The surface that this antibody Fv covers on its target, a sulfurtransferase, is made of several helical segments and the loops beside them. It mixes acidic and polar side chains with aromatic and aliphatic ones. All structures and changes in binding described here are computed predictions, and none is an experimental measurement.

Target sequence: MNLELDQDGHLVDYTIWNPEVAQELAKSLDLELTDWHFEVLAAVRQFYQQFGHSPATRPLIKFLMKTVSPEINNAVLQQQFNTGLVARHLSRLAGIPKPANCL

Starting design: VH: QVQLVQSGAEVKKPGSSVKVSCKASGGSFSDGVIHWVRQAPGQGLEWIGRILPAFGIANYNQKFKGRATITADKSTSTAYMELSSLRSEDTAVYYCARLRKGNYDLFAYWGQGTLVTVSS VL: QIQLTQSPSSLSASVGDRVTITCSASSSVEFLYWYQQKPGKAPKAWIYYASNLESGVPSRFSGSGSGTDYTLTISSLQPEDFATYYCQQGVVHGTTFGGGTKVEIK

Predicted starting complex, target first:
């Protein structure tokens, strides 16, 4: 699968995203996405579609708590997505741009 | 392959509760999401809710909030849907279903259905 | 919540006919799915991502559409195609099915 990625490794065209694209992107995190991973990623894409930008960490967690599960927190996301950079990597896996002011 | 086997048909009186079981085999129960869908006789499909067994977290169609309870038992790989305060319009075939791999996929695996008849 | 309206609700057709079923969403959806259901049986996965056929689905079936308007087409109806077809969107926080289209033998 050939994916056009920007300098930060995010999908250039978010409209070509689908579950197969997400699984390809997940390889760099040594991660195979399950049904519940995709529930989280669907909510991340919903945020982008609704607000017009990728979420920073605090808005991301608040949105996920409301839309997926109130038990979601940063530690759960770090463990389940095998990352210490939650906002950046969830946005990448969801095929949306790197969040503003994200390291 | 994933297989979903449901409990048998039930006849219930109005005002009572029913609990339908869905035993999963042939895959990881904890990594999957179990959905519940019903179909009244001659009618369309209606989503009730779903559960993430790994976390025990359930979400519901607003229509069923307060009446439906979806749970899972990881030790037996079994999900349950309980519907309380039954009415005649709750007469339906109740299905459990799982997605194929990943979110934004279709319901690839369906249980055989459980007929629940609510009559006075 | 996104409403899916299928049209027609039923149709009668002969073997060999071209059949078109529509599914209209109240607001834009990313992915739309189709199911075939025969009486007394659970629905079967049929088309995913609007246009991709499930394994074992005959090539006379096709799906198309984006945004709010989607179609399922059977180019030459066969006896085994008489069933009810449902569209569906969403699996996170709310799944919605269309009302179904019953395809009957004439």

Numbering is sequential along each chain and follows no antibody scheme. In the starting design, the heavy-chain loops meet the target around Glu32, Thr34, Asp35, Trp36 and Glu39, and reach across to Ser69 and Gln80. The light-chain loops cover target residues Trp17 to Pro19, the helical face from Glu39 to Gln49, and Thr67. Each variant is made from, and compared with, the best design so far, called the template.

With light-chain H93F, in CDR-L3, predicted affinity decreases. The histidine rests against target Thr67 and hydrogen-bonds to its backbone. A phenyl ring cannot make that bond, but the variant has no reliable modelled pose, so the cause is uncertain. The starting design remains the template.

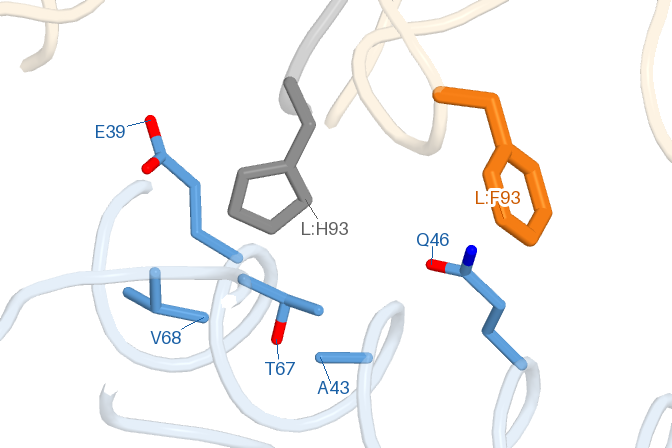
Light-chain H93F is laid onto the earlier design's pose, with the old side chain gray, the new one orange, and target residues, including Gln46 and Thr67, blue. Dashes in these pictures mark polar contacts in a single prediction; a bond that most other predictions lack is treated as absent in the text.

Light-chain V92A, one position earlier in the loop, decreases predicted affinity sharply. The valine lies against Glu39 and Ala42 on a target helix. Removing two methyl groups may leave a gap there, although the alanine variant cannot be placed with enough confidence to confirm this.

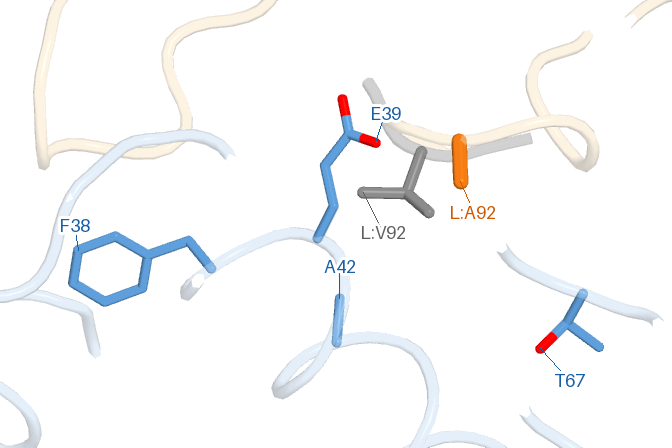
Light-chain V92A is shown with target Phe38, Glu39, Ala42 and Thr67.

Heavy-chain I57T, in CDR-H2, brings a large increase in predicted affinity. Isoleucine simply leans on target Ser69, whereas threonine keeps that contact, hydrogen-bonds to the serine and also meets Pro70. A small hydroxyl-bearing side chain appears to suit this polar loop.

Other contacts shift too. Heavy-chain Asp31 gains a backbone hydrogen bond with target Trp36, and heavy-chain Phe55 reaches Ser69. Heavy-chain Val33 loses its hydrogen bond to target Asp35, while heavy-chain Leu52 and Leu99 lose their packing on Trp36 and Asp35, respectively. This variant becomes the template.

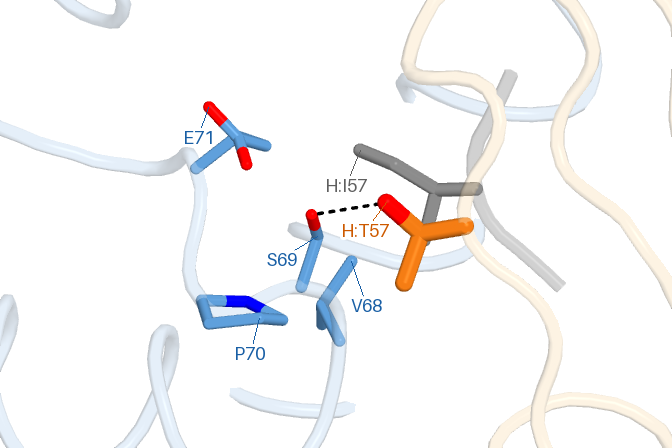
Heavy-chain I57T appears beside target Val68, Ser69, Pro70 and Glu71.

When heavy-chain F55K is made in CDR-H2, predicted affinity decreases greatly. The template's phenylalanine sits among target Trp36, Ser69, Glu71 and Val76. Lysine yields no dependable pose, but a flexible, charged chain is probably a poor substitute for a ring against tryptophan and valine.

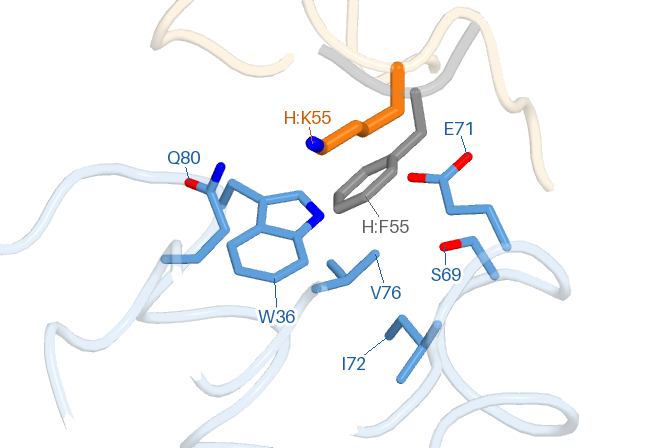
Heavy-chain F55K is shown among target residues including Trp36, Glu71 and Val76.

Heavy-chain R98N, at the base of CDR-H3, decreases predicted affinity. Arginine forms a salt bridge with target Asp35, while the shorter, neutral asparagine makes no lasting contact. The backbone hydrogen bond between heavy-chain Asp31 and target Asp35 also disappears. Both reach and positive charge seem to matter here.

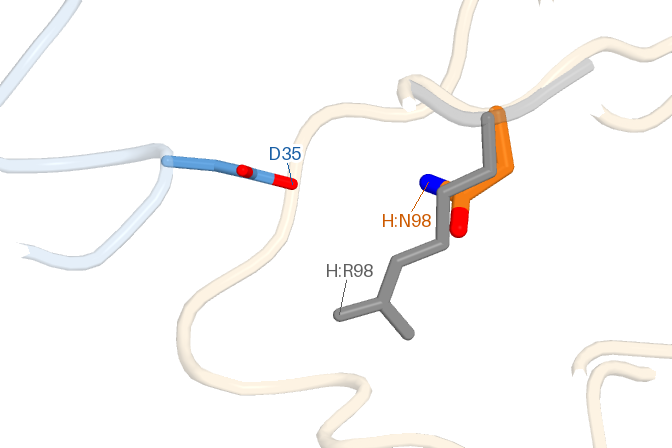
Heavy-chain R98N is drawn with target Asp35.

For heavy-chain D31K, in CDR-H1, predicted affinity decreases. The aspartate lies on target Thr34, and its main chain hydrogen-bonds to those of Asp35 and Trp36. Lysine loses the bond with Asp35, but adds a backbone hydrogen bond to Thr34 and packing against Trp36. This exchange does not clearly explain the result.

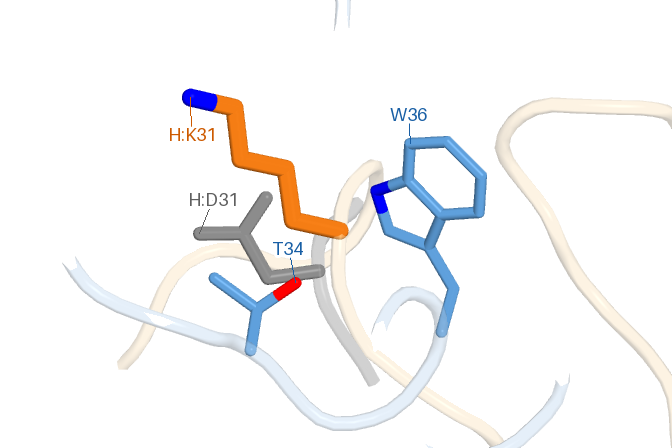
Heavy-chain D31K appears next to target Thr34 and Trp36.

The heavy-chain F55V variant shows a large decrease in predicted affinity. Valine only grazes target Trp36, Ser69 and Glu71, and no longer reaches Val76. Taken with the lysine variant, this suggests that the site needs the size and broad face of a ring, and that hydrophobicity alone is insufficient.

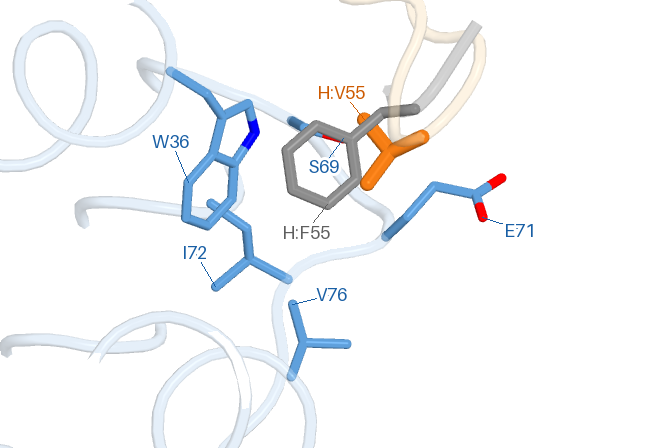
Heavy-chain F55V is shown with target Trp36, Ser69, Glu71, Ile72 and Val76.

Heavy-chain R50H, in CDR-H2, leads to a decrease in predicted affinity. Arginine pairs with the charge of target Glu39 and hydrogen-bonds to the backbone of Val68. Histidine, shorter and mostly uncharged, just brushes Glu39, and presumably cannot span the two partners as a guanidinium group does.

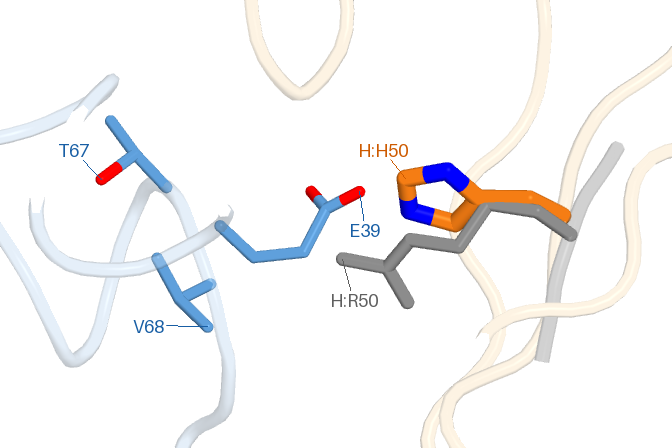
Heavy-chain R50H is drawn beside target Glu39, Thr67 and Val68.

With heavy-chain V33T and light-chain V91N together, predicted affinity decreases. In CDR-H1, the valine's packing against target Asp35 and Trp36 gives way to a backbone hydrogen bond to Asp35, and heavy-chain Leu52 picks up contact with Trp36. In CDR-L3, a marginal contact with target Glu39 is lost. Both mutations make a nonpolar position polar, and their effects cannot be separated.

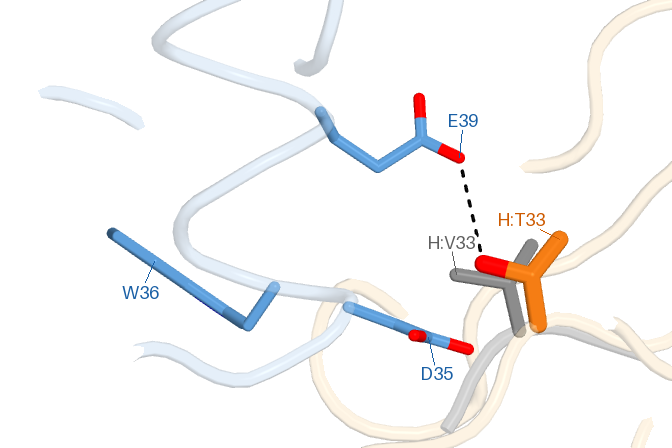
Heavy-chain V33T appears with target Asp35, Trp36 and Glu39.

Combining light-chain F31A and H93Y decreases predicted affinity steeply. The CDR-L1 phenylalanine covers target Trp17 and Asn18, which alanine leaves untouched. In CDR-L3, the template's histidine lies against target Gln46 and Thr67 and hydrogen-bonds to Gln46. Tyrosine loses the bond but extends the packing to Phe63. Uncovering Trp17 is a plausible cost, though neither mutation is tested alone.

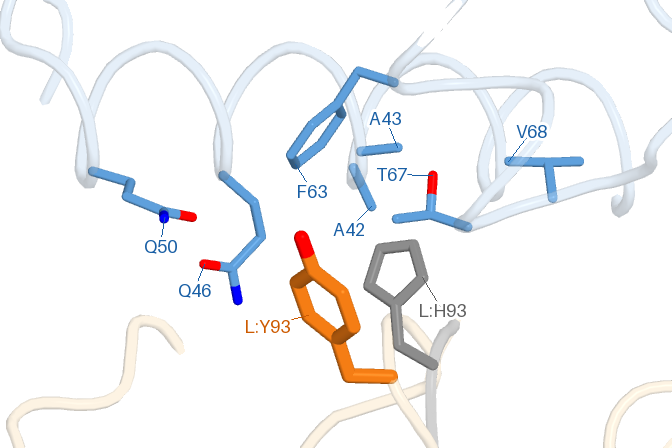
Light-chain H93Y is shown among target residues including Gln46, Phe63 and Thr67.

In the heavy-chain D31L variant, predicted affinity decreases. Leucine makes the same contacts as lysine did, with target Thr34 and Trp36, and likewise lacks the backbone bond with Asp35. Heavy-chain Val33 gains a backbone hydrogen bond to target Asp35, and light-chain Tyr49 gains packing and a hydrogen bond with target Glu20. Despite these additions, the small, acidic aspartate is preferred, for reasons the contacts leave open.

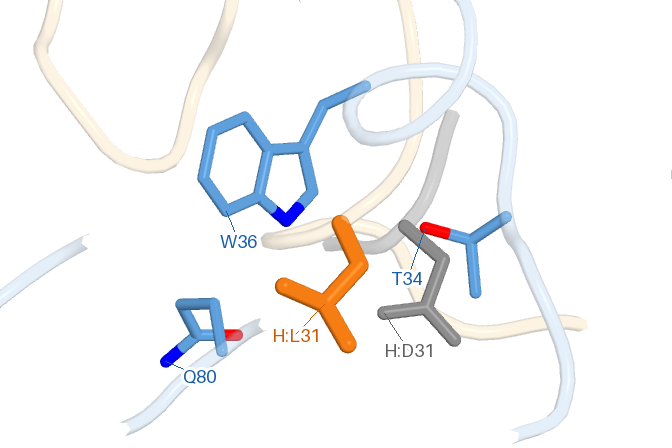
Heavy-chain D31L is drawn with target Thr34, Trp36 and Gln80.

Heavy-chain A54I, in CDR-H2, increases predicted affinity. Alanine scarcely reaches target Trp36, whereas isoleucine settles against it, and the adjacent heavy-chain Phe55 gains contact with target Ile72. Fuller burial of this hydrophobic patch is the likely benefit. Heavy-chain Asp31 loses its backbone bond with target Asp35, so that bond appears dispensable. The mutation joins I57T in the template.

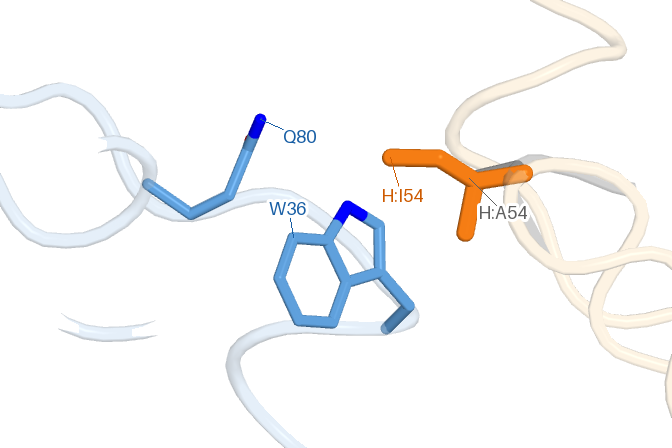
Heavy-chain A54I appears beside target Trp36 and Gln80.

Heavy-chain D105E, in CDR-H3, leaves predicted affinity essentially unchanged. Neither acid holds a steady contact with the target, so an extra methylene group probably has little to act on. The template keeps aspartate.

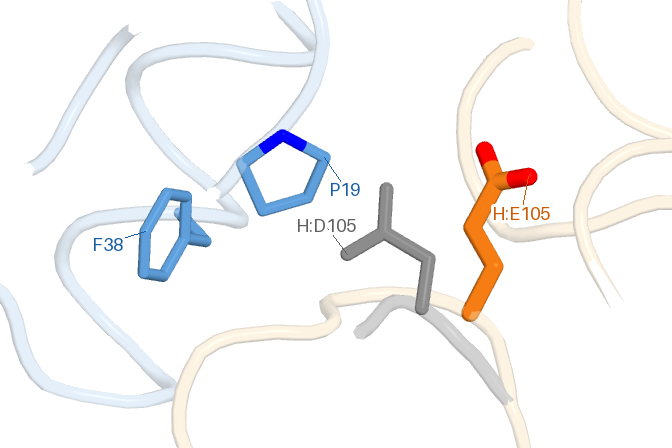
Heavy-chain D105E is shown with target Pro19 and Phe38.

After heavy-chain R100N, in the same loop, predicted affinity stays about level. Both side chains only skim target Asp35. Unlike heavy-chain Arg98, this arginine forms no salt bridge with the target, which may be why its charge can be spared. The mutation is not carried forward.

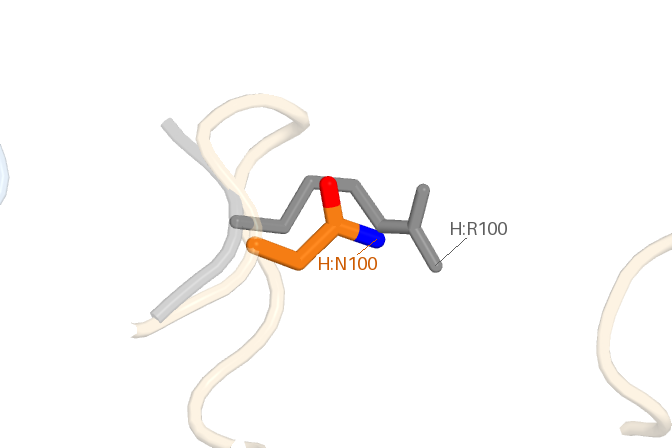
Heavy-chain R100N is shown with no target residue near enough to draw.

Pairing heavy-chain G32A with light-chain H93F gives an increase in predicted affinity. In CDR-H1, alanine touches target Asp35 as lightly as glycine does, though it may stiffen the loop. In CDR-L3, the histidine by now makes only a glancing contact with target Thr67, while phenylalanine lies against both Gln46 and Thr67.

H93F alone decreased predicted affinity in the starting design, where the histidine had a hydrogen bond to lose. The difference may reflect the altered template, the accompanying alanine or both. The two mutations enter the template together.

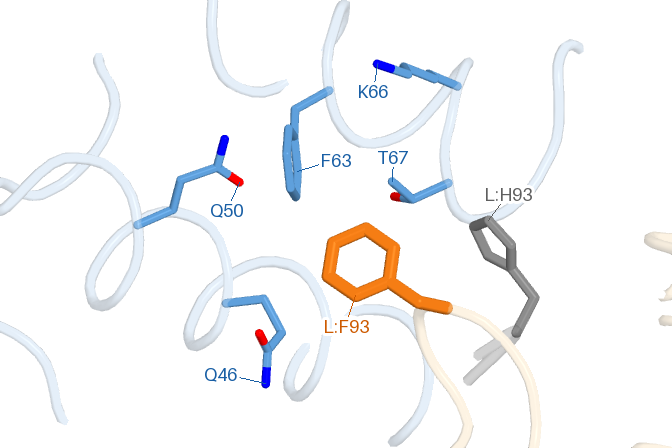
Light-chain H93F appears among target residues including Gln46, Phe63 and Thr67.

With heavy-chain I54M and light-chain F93I, predicted affinity decreases. Methionine still rests on target Trp36, but the light-chain isoleucine loses Gln46 and hardly reaches Thr67. Heavy-chain Asn59 also loses its hydrogen bond to the backbone of target Thr67. The contacts point toward the missing ring, although a cost from the more flexible methionine cannot be excluded.

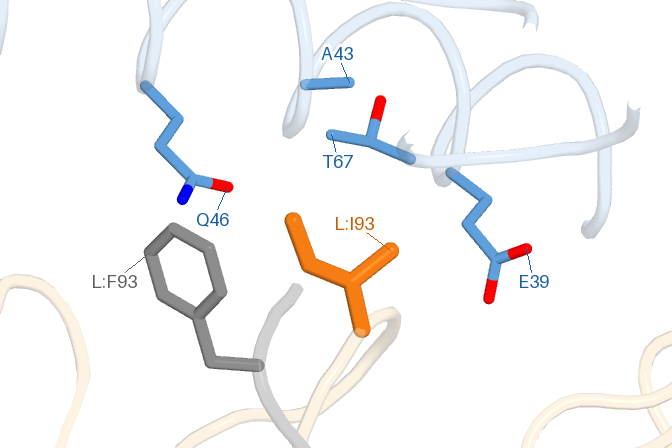
Light-chain F93I is shown near target Glu39, Ala43, Gln46 and Thr67, with the old binder laid onto the new pose.

Light-chain E30Q, in CDR-L1, makes little difference to predicted affinity. The salt bridge with target Arg45 becomes a hydrogen bond, and light-chain Val92 gains contact with target Thr67. A neutral polar partner seems to serve Arg45 about as well as a charged one. The template retains glutamate.

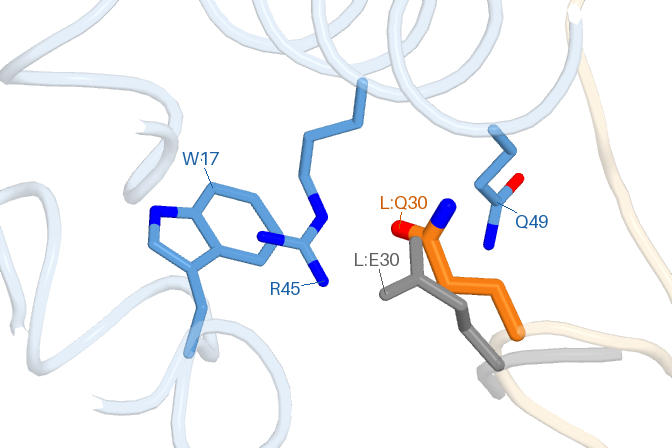
Light-chain E30Q is drawn with target Trp17, Arg45 and Gln49.

Heavy-chain T57Y decreases predicted affinity. Tyrosine lies against target Ser69 and Pro70 but lacks threonine's hydrogen bond to the serine, and the bond from heavy-chain Asn59 to the backbone of target Thr67 is lost. Since isoleucine also misses the bond to Ser69, the position appears to favor a hydroxyl held close to the main chain.

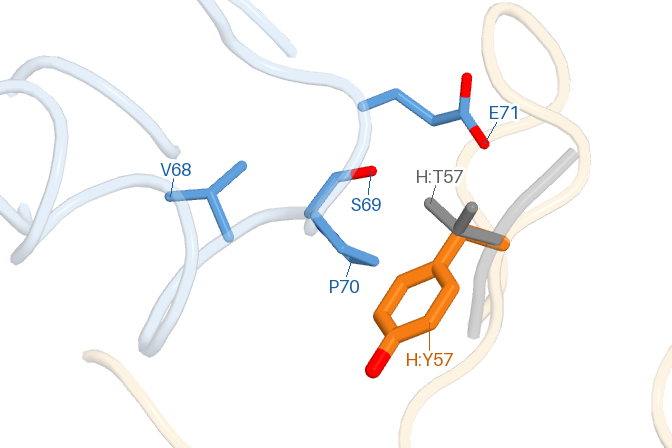
Heavy-chain T57Y appears beside target Val68, Ser69, Pro70 and Glu71.

The best design overall carries heavy-chain G32A, A54I and I57T with light-chain H93F. Its predicted affinity is far higher than that of the starting design, and its interface is modelled with confidence.

Final design: VH: QVQLVQSGAEVKKPGSSVKVSCKASGGSFSDAVIHWVRQAPGQGLEWIGRILPIFGTANYNQKFKGRATITADKSTSTAYMELSSLRSEDTAVYYCARLRKGNYDLFAYWGQGTLVTVSS VL: QIQLTQSPSSLSASVGDRVTITCSASSSVEFLYWYQQKPGKAPKAWIYYASNLESGVPSRFSGSGSGTDYTLTISSLQPEDFATYYCQQGVVFGTTFGGGTKVEIK

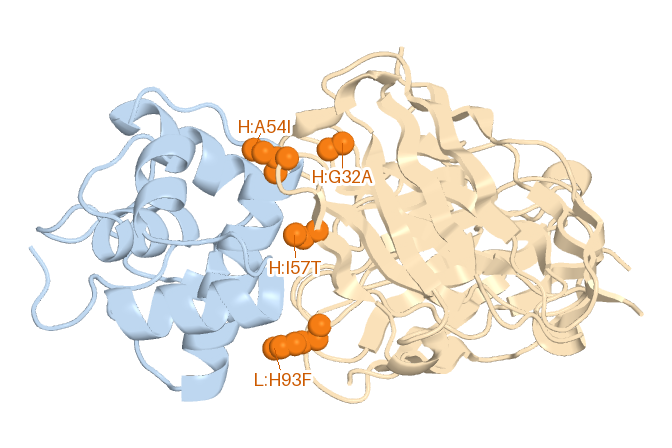
The whole final complex is shown with the target pale blue, the binder pale orange and the side chains that differ from the start as orange spheres.

Against this target, the predictions favor close hydrophobic cover of Trp36 and the neighboring Ile72 and Val76, supplied by an aromatic ring at heavy-chain position 55 and a bulky aliphatic side chain at 54. Beside that patch, they favor threonine at heavy-chain position 57, hydrogen-bonded to target Ser69. The target's Asp35 and Glu39 are best met by long, positive side chains, heavy-chain Arg98 and Arg50 respectively, and heavy-chain position 31 does better with aspartate than with lysine or leucine.

On the target helix around Ala42, light-chain position 92 appears to need the bulk of valine. With less certainty, because the support comes from paired mutations, the predictions favor light-chain Phe31 over target Trp17, heavy-chain Val33 against Asp35 and Trp36, and light-chain Phe93 against Gln46 and Thr67 in company with heavy-chain Ala32. Heavy-chain positions 100 and 105 and light-chain position 30 tolerate the polar replacements tried. The changes to avoid, by these predictions, are shrinking well-packed nonpolar side chains, putting a charge in place of the ring on target Trp36, shortening the salt-bridging arginines, and trading the hydrogen bond to target Ser69 for bulk.